# Tuning an antibody Fv against E. coli Rof

The target is protein Rof from Escherichia coli.

Target sequence: MNDTYQPINCDDYDNLELACQHHLMLTLELKDGEKLQAKASDLVSRKNVEYLVVEAAGETRELRLDKITSFSHPEIGTVVVSES

Starting Fv, numbered sequentially along each chain: VH: QVQLVESGGGVVRPGRSLRLSCAASGFIFYRKNMNWVRQAPGKGLEWVAYIKHDGSEKYYRDSVKGRFTISRDDSKNTLYLQMNSLRTEDTAVYYCARDQKKLGEGGKTGYTLGVWGLGTTVTVSS VL: DIVMTQSPLSLSVTPGEPASISCRSSQSLVNSKGNNLLDWYLQKPGHSPQLLIYLASDRESGVPDRFSGSGSGTEYTLKISRVEAEDVGVYYCMQLLQYPYTFGQGTKLEIK

The predicted pose of the binder on its target:
Amino acid sequence: MNDTYQPINCDDYDNLELACQHHLMLTLELKDGEKLQAKASDLVSRKNVEYLVVEAAGETRELRLDKITSFSHPEIGTVVVSES
Amino acid sequence: QVQLVESGGGVVRPGRSLRLSCAASGFIFYRKNMNWVRQAPGKGLEWVAYIKHDGSEKYYRDSVKGRFTISRDDSKNTLYLQMNSLRTEDTAVYYCARDQKKLGEGGKTGYTLGVWGLGTTVTVSS
Amino acid sequence: DIVMTQSPLSLSVTPGEPASISCRSSQSLVNSKGNNLLDWYLQKPGHSPQLLIYLASDRESGVPDRFSGSGSGTEYTLKISRVEAEDVGVYYCMQLLQYPYTFGQGTKLEIK
């Protein structure tokens, strides 16, 4: 089982960072099929694995960037996440 | 918290070299484009150099091209400016500055110099 | 290189009164998407520069609403509706359309 982190495209990363800077409420779709609405709050890296920190229903989650299928907001549109 | 701290400034004679460092913390450094900006005593701001987040592109102001080299070491979260053949005109406070993508009204986007260091002083005199 | 020209270079203002600083570029700062790539920075005495306005007219987080930016193409204006003592410093416009990035000469704002 190879779950090696694959870095995402830099433009897609920049759009997530923009979402964090403006505290945008994103509609997210994850690769496991989960869909959620969550406020983007931060981007973090641990041992070269990157995570989106989101807040949903008063709870904080960290979403591995390469497990995100897409994210959207009216101001940025829909971004389908791609590999770098 | 996001922080940039410059070091390596000093007093040197013309023709000598210095290497400036900028230690970054509080953000994912290898994702960020970086800049050096300088300010001569009593003068305005002057952009010096740029390096892309992956190191693939570097740009310099004409007056330093061929003498200064911008570089980065992502394993150390550090930006560098190697300054060779220093001239008295290079005397300045040197700031590192991080690009920051911004969202504006109507969905506009663009990059700014959103994060600045404290600066390090370089004095080139005989 | 794109030359950025500010006026006035020095401004002395009574507290509570408005201030206006202009910035002219030697060529249009509008990119292919129609965005004006012009920033305004403030350098308070003894401090590093800080971003005030980006994309010509968008205010950075934490910047009071008495600051506003306007303009397009080659002419841009920073306005302060009511100057306060904390506004003292040097204001710079900067173009980010093309390398080399260039600043205006700076406008020193002082309190009368």

Every structure and outcome here is a computed prediction, not a laboratory measurement.

## 1. VH H53W, Q100L and L103H

As a result of these changes, predicted affinity falls far below that of the starting design. Originally, VH His53 rests against target Cys10, VH Gln100 grazes target Gln21, and VH Leu103 lies against target Leu18 and His22, hydrogen-bonding to the latter through its backbone.

The variant cannot be placed reliably on Rof. Tryptophan may be too bulky, or histidine too polar for a leucine's place, but the effects cannot be separated.

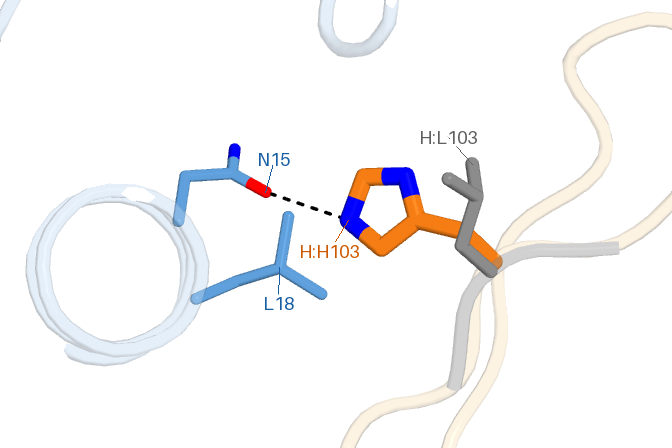
VH L103H near target Asn15 and Leu18, with the old binder overlaid on the new pose (old side chain gray, new orange, target residues blue). Only one of the repeated predictions is pictured each time, with dashes for its possible hydrogen bonds; the description keeps to bonds found in a majority of the models.

## 2. VH R31S, K32Y and K102L

This combination likely disfavors complex formation strongly. In the starting design, VH Arg31 forms a salt bridge with target Glu50, leans on target Tyr13 and hydrogen-bonds to the backbone of target Ile8. VH Lys32 pairs with target Glu17, while VH Lys102 only brushes the surface.

No dependable binding mode emerges, plausibly because two acidic target residues lose their positive partners.

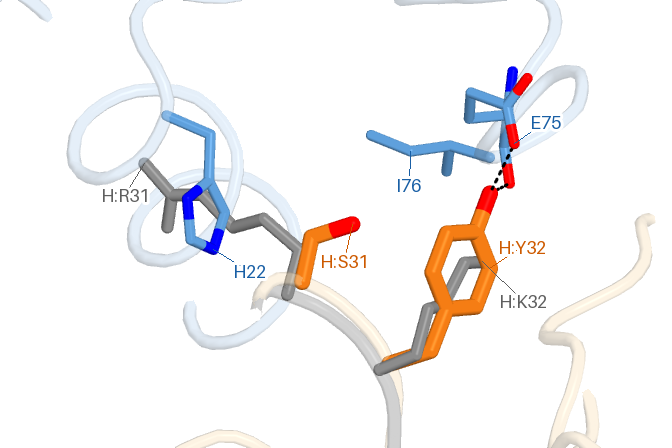
VH R31S and K32Y with target His22, Glu75 and Ile76, the old binder overlaid on the new pose.

## 3. VH I28T and R31H

This variant gives a predicted affinity loss. VH Thr28 hydrogen-bonds to target Tyr13, where isoleucine covered target Tyr13, Val44 and Ser45. VH His31 meets target Cys10, Tyr13 and Glu50 and hydrogen-bonds to the last, but lacks arginine's salt bridge and backbone bond.

New polar contacts elsewhere, including a salt bridge from VH Lys32 to target Asp14, apparently do not compensate. Shorter and mostly neutral, histidine may be a poor substitute for arginine here.

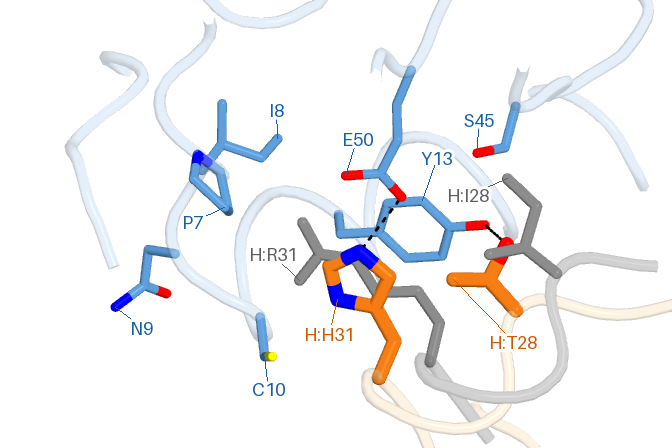
VH R31H and I28T among target Ile8, Cys10, Tyr13, Ser45 and Glu50.

## 4. VH R31Y, K101Y and L103I

As a result of these changes, modelled affinity decreases sharply. All three replaced residues touch Rof, with VH Lys101 lying along target Asp14 and Leu18.

The new arrangement is too uncertain to interpret, though removing two positive charges beside an acidic surface is a reasonable suspect. The starting Fv remains the best design so far.

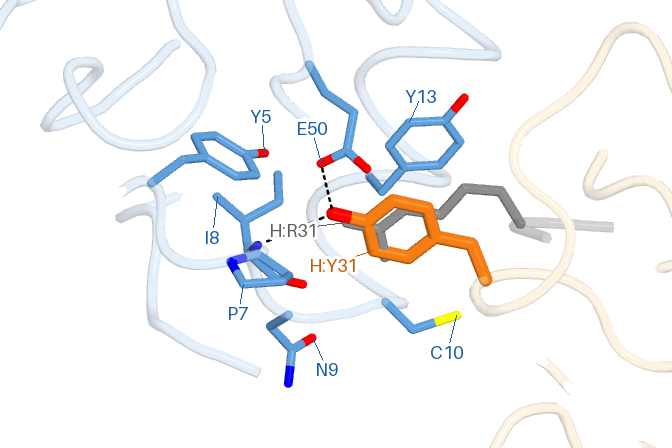
VH R31Y near target Ile8, Cys10, Tyr13 and Glu50.

## 5. VH I28T and Y30W, VL N35A

Together these changes likely favor complex formation. VH Trp30 gives up tyrosine's contacts with target Glu50 and settles against target Pro7 and Cys10, whose nonpolar surfaces suit a broad indole ring. VH Thr28 only skims Rof, and VL position 35 has no lasting contact before or after.

Elsewhere, VH Arg31 reaches target Cys10, VH Lys32 pairs with target Asp14, and VH Leu103 meets target Ile76. No change is tested alone, and all three carry forward in the best design so far.

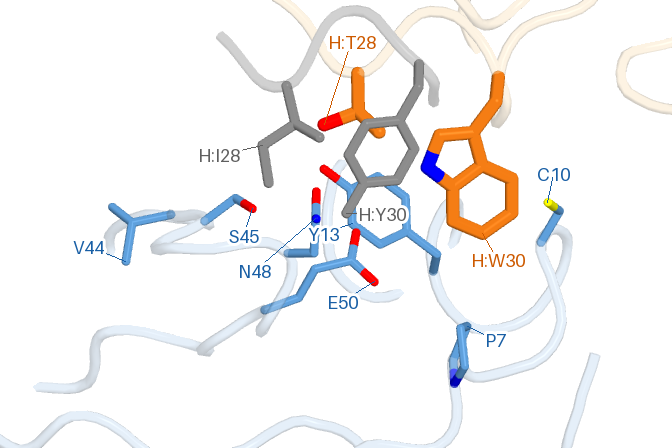
VH Y30W and I28T near target Pro7, Cys10, Tyr13 and Glu50.

## 6. VH W30R and N33S, VL A35N

This variant leads to a predicted affinity loss. VH Arg30 trades the ring's packing on target Pro7 and Cys10 for a salt bridge with target Glu50. The other two positions have no stable hold on Rof in either form.

Although VH Gln100 gains a hydrogen bond to target Glu17, links to target Asp14, Glu75 and Ile76 disappear. The new ion pair may not repay these combined losses.

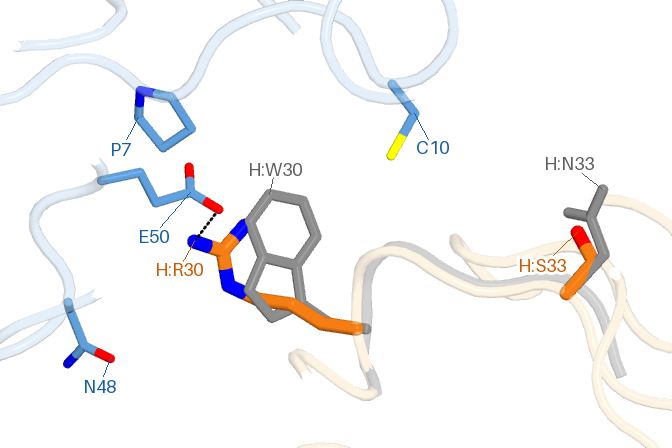
VH W30R and N33S with target Pro7, Cys10, Asn48 and Glu50.

## 7. VH Q100E and T112S

With these changes, predicted affinity holds about level. VH Glu100 hydrogen-bonds to target Gln21, which glutamine scarcely reached, and VH position 112 stays out of contact. An exposed hydrogen bond competes with water and may add little. Variant 5 remains the best design so far.

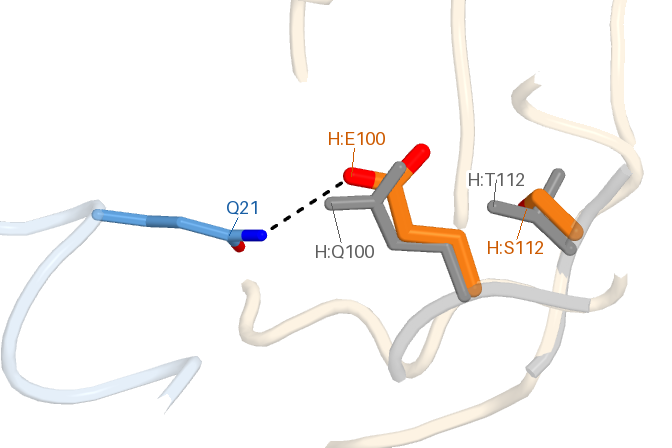
VH Q100E and T112S with target Gln21.

## 8. VH H53A and Q100E

This pair likely favors complex formation. VH Ala53 keeps histidine's contact with target Cys10, while neighboring VH Lys52 now touches that cysteine and forms a salt bridge with target Asp11. VH Trp30 shifts from target Cys10 to Glu50, VH Lys32 loses target Asp14, and VH Glu100 makes no persistent contact.

Since Q100E brought no gain in variant 7, one inference is that the smaller alanine makes room for VH Lys52, although H53A is not tested alone. Both changes carry forward.

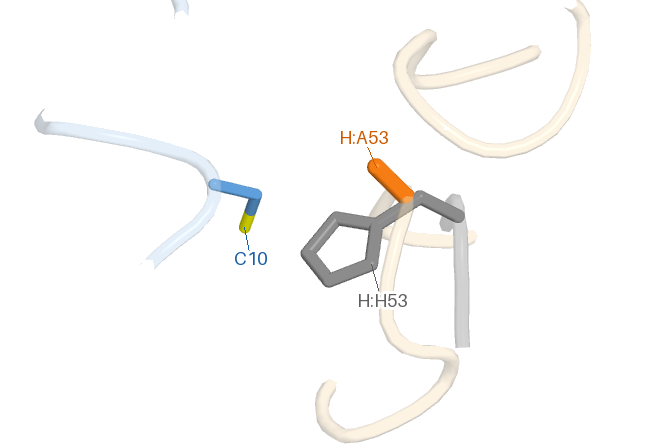
VH H53A beside target Cys10.

## 9. VH N33S and E100Q, VL Y99W

This variant comes out near parity in predicted affinity. VH Gln100 gains a hydrogen bond to target Glu17, VH Ser33 drops a faint contact with target Asp14, and VH Leu103 leaves target Glu75. Neither aromatic residue at VL position 99 engages Rof steadily. These small shifts may cancel, and variant 8 stays the best design so far.

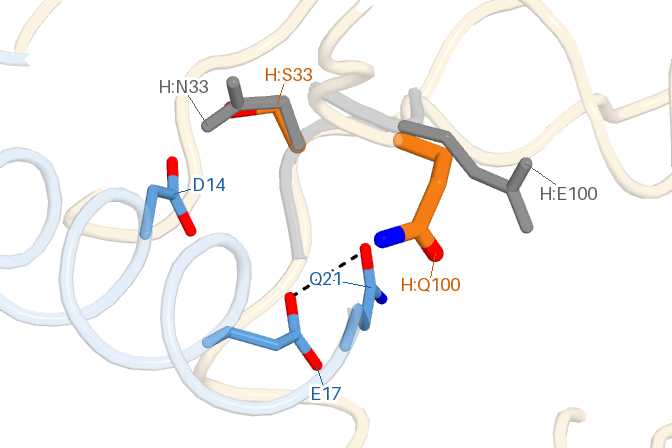
VH E100Q and N33S with target Asp14, Glu17 and Gln21.

## 10. VH R31I, A53W and L103R

As a result of these changes, computed affinity drops steeply, and no trustworthy pose is found. Isoleucine cannot reproduce the polar bonds of VH Arg31, tryptophan adds bulk where alanine met target Cys10, and arginine puts a charge where leucine met target Leu18. Any of these could contribute.

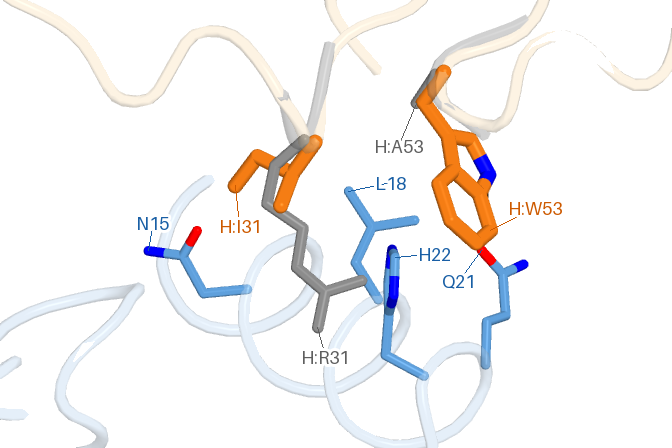
VH R31I and A53W with target Asn15, Leu18, Gln21 and His22, the old binder overlaid on the new pose.

## 11. VH W30R and N33S, VL A35N

Applied to variant 8, these changes likely leave complex formation essentially unaffected. VH Arg30 again pairs with target Glu50, replacing tryptophan's packing on target Pro7 and Glu50. VH Lys101 also picks up target Asp14.

This time the backbone bond from VH Gly107 to target Glu75 is gained, whereas variant 6 lost it. The effect of identical changes seems to depend on the surrounding design. None is kept.

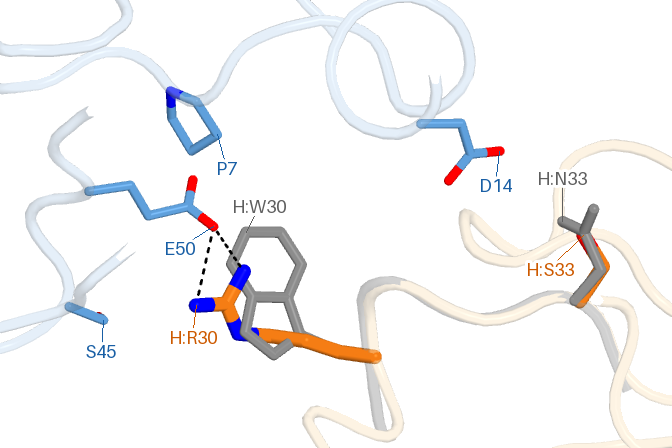
VH W30R and N33S with target Pro7, Asp14, Ser45 and Glu50.

## 12. VH D54F and T109D

This variant brings a large predicted affinity loss. VH Phe54 retains aspartate's contact with target Cys10 and adds target Pro7 and Ser84. VH Asp109, like threonine, sits at the fringe near target Leu18, while VH Leu103 loses target Glu75.

The contacts do not explain so large a drop. A new carboxylate near an acidic surface might contribute.

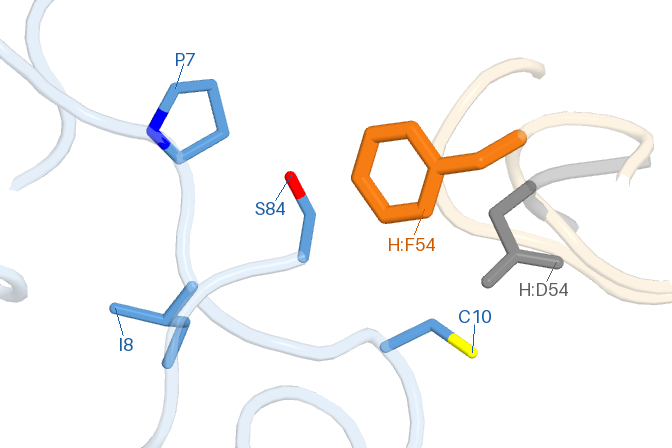
VH D54F among target Pro7, Ile8, Cys10 and Ser84.

## 13. VH N33S, E105P and G114A

As a result of these changes, predicted affinity increases. None of the new residues holds a contact with Rof, and of the old ones only VH Asn33 grazed it. Elsewhere, the VH Gly107 backbone bonds to target Glu75, and VH Glu100 bonds to target Gln21 despite nearing the like-charged target Glu17.

The benefit may be indirect, since proline and alanine could restrict the flexibility of CDR-H3. All three changes carry forward.

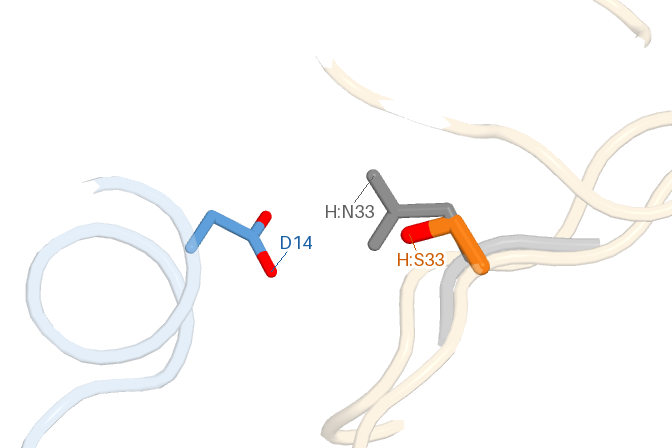
VH N33S near target Asp14.

## 14. VH E100Q and P105E

These reversions likely leave complex formation about the same. VH Gln100 turns the charge conflict with target Glu17 into a hydrogen bond, but its bond to target Gln21 and that of VH Gly107 to target Glu75 are lost.

Either the effects offset each other or the proline matters little. Neither reversion is kept.

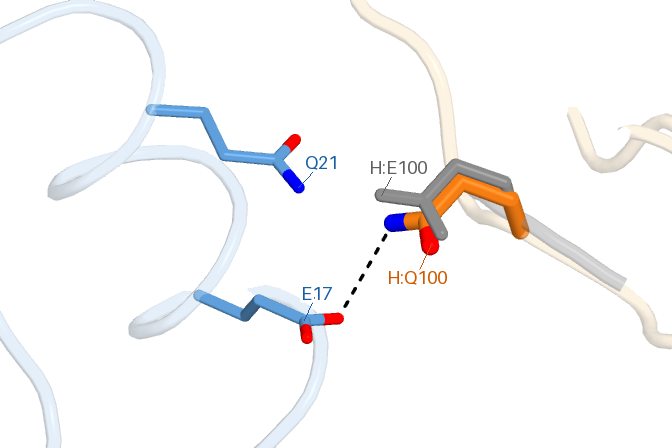
VH E100Q with target Glu17 and Gln21.

## The resulting design and what Rof wants

Variant 13 is the best overall, with predicted binding far better than at the start and a confidently modelled interface. It carries VH I28T, Y30W, N33S, H53A, Q100E, E105P and G114A, plus VL N35A.

Final Fv: VH: QVQLVESGGGVVRPGRSLRLSCAASGFTFWRKSMNWVRQAPGKGLEWVAYIKADGSEKYYRDSVKGRFTISRDDSKNTLYLQMNSLRTEDTAVYYCARDEKKLGPGGKTGYTLAVWGLGTTVTVSS VL: DIVMTQSPLSLSVTPGEPASISCRSSQSLVNSKGANLLDWYLQKPGHSPQLLIYLASDRESGVPDRFSGSGSGTEYTLKISRVEAEDVGVYYCMQLLQYPYTFGQGTKLEIK

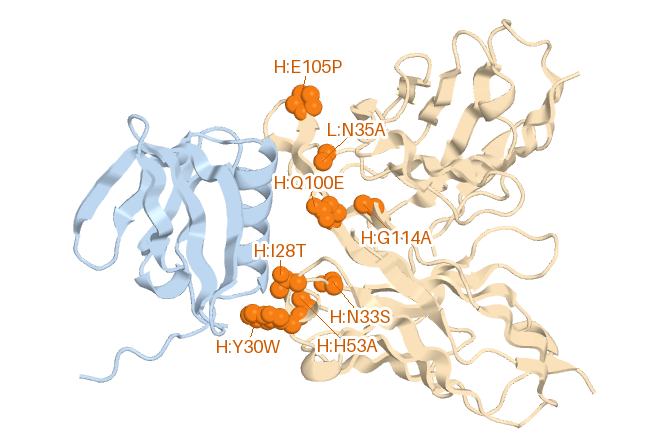
The whole final complex, with Rof pale blue, the Fv pale orange and side chains that differ from the start as orange spheres.

The predictions favor a VH surface that meets Rof's acidic residues with positive charges: VH Arg31 for target Glu50, VH Lys32 for target Glu17, and VH Lys52 for target Asp11. Hydrogen bonds from VH Lys101, Tyr111 and the Gly107 backbone reach target Asn15, Asp14 and Glu75, respectively.

For packing, they favor a small residue at VH 53 beside target Cys10 and leucine at VH 103 against target Leu18 and His22. Tryptophan suits VH 30 near target Pro7, although arginine is tolerated in one setting, and VH 100 accepts glutamate or glutamine.

They argue against replacing VH Arg31 or Leu103, putting tryptophan at VH 53, or combining VH D54F with T109D. Every such variant loses predicted affinity, though each carries more than one change.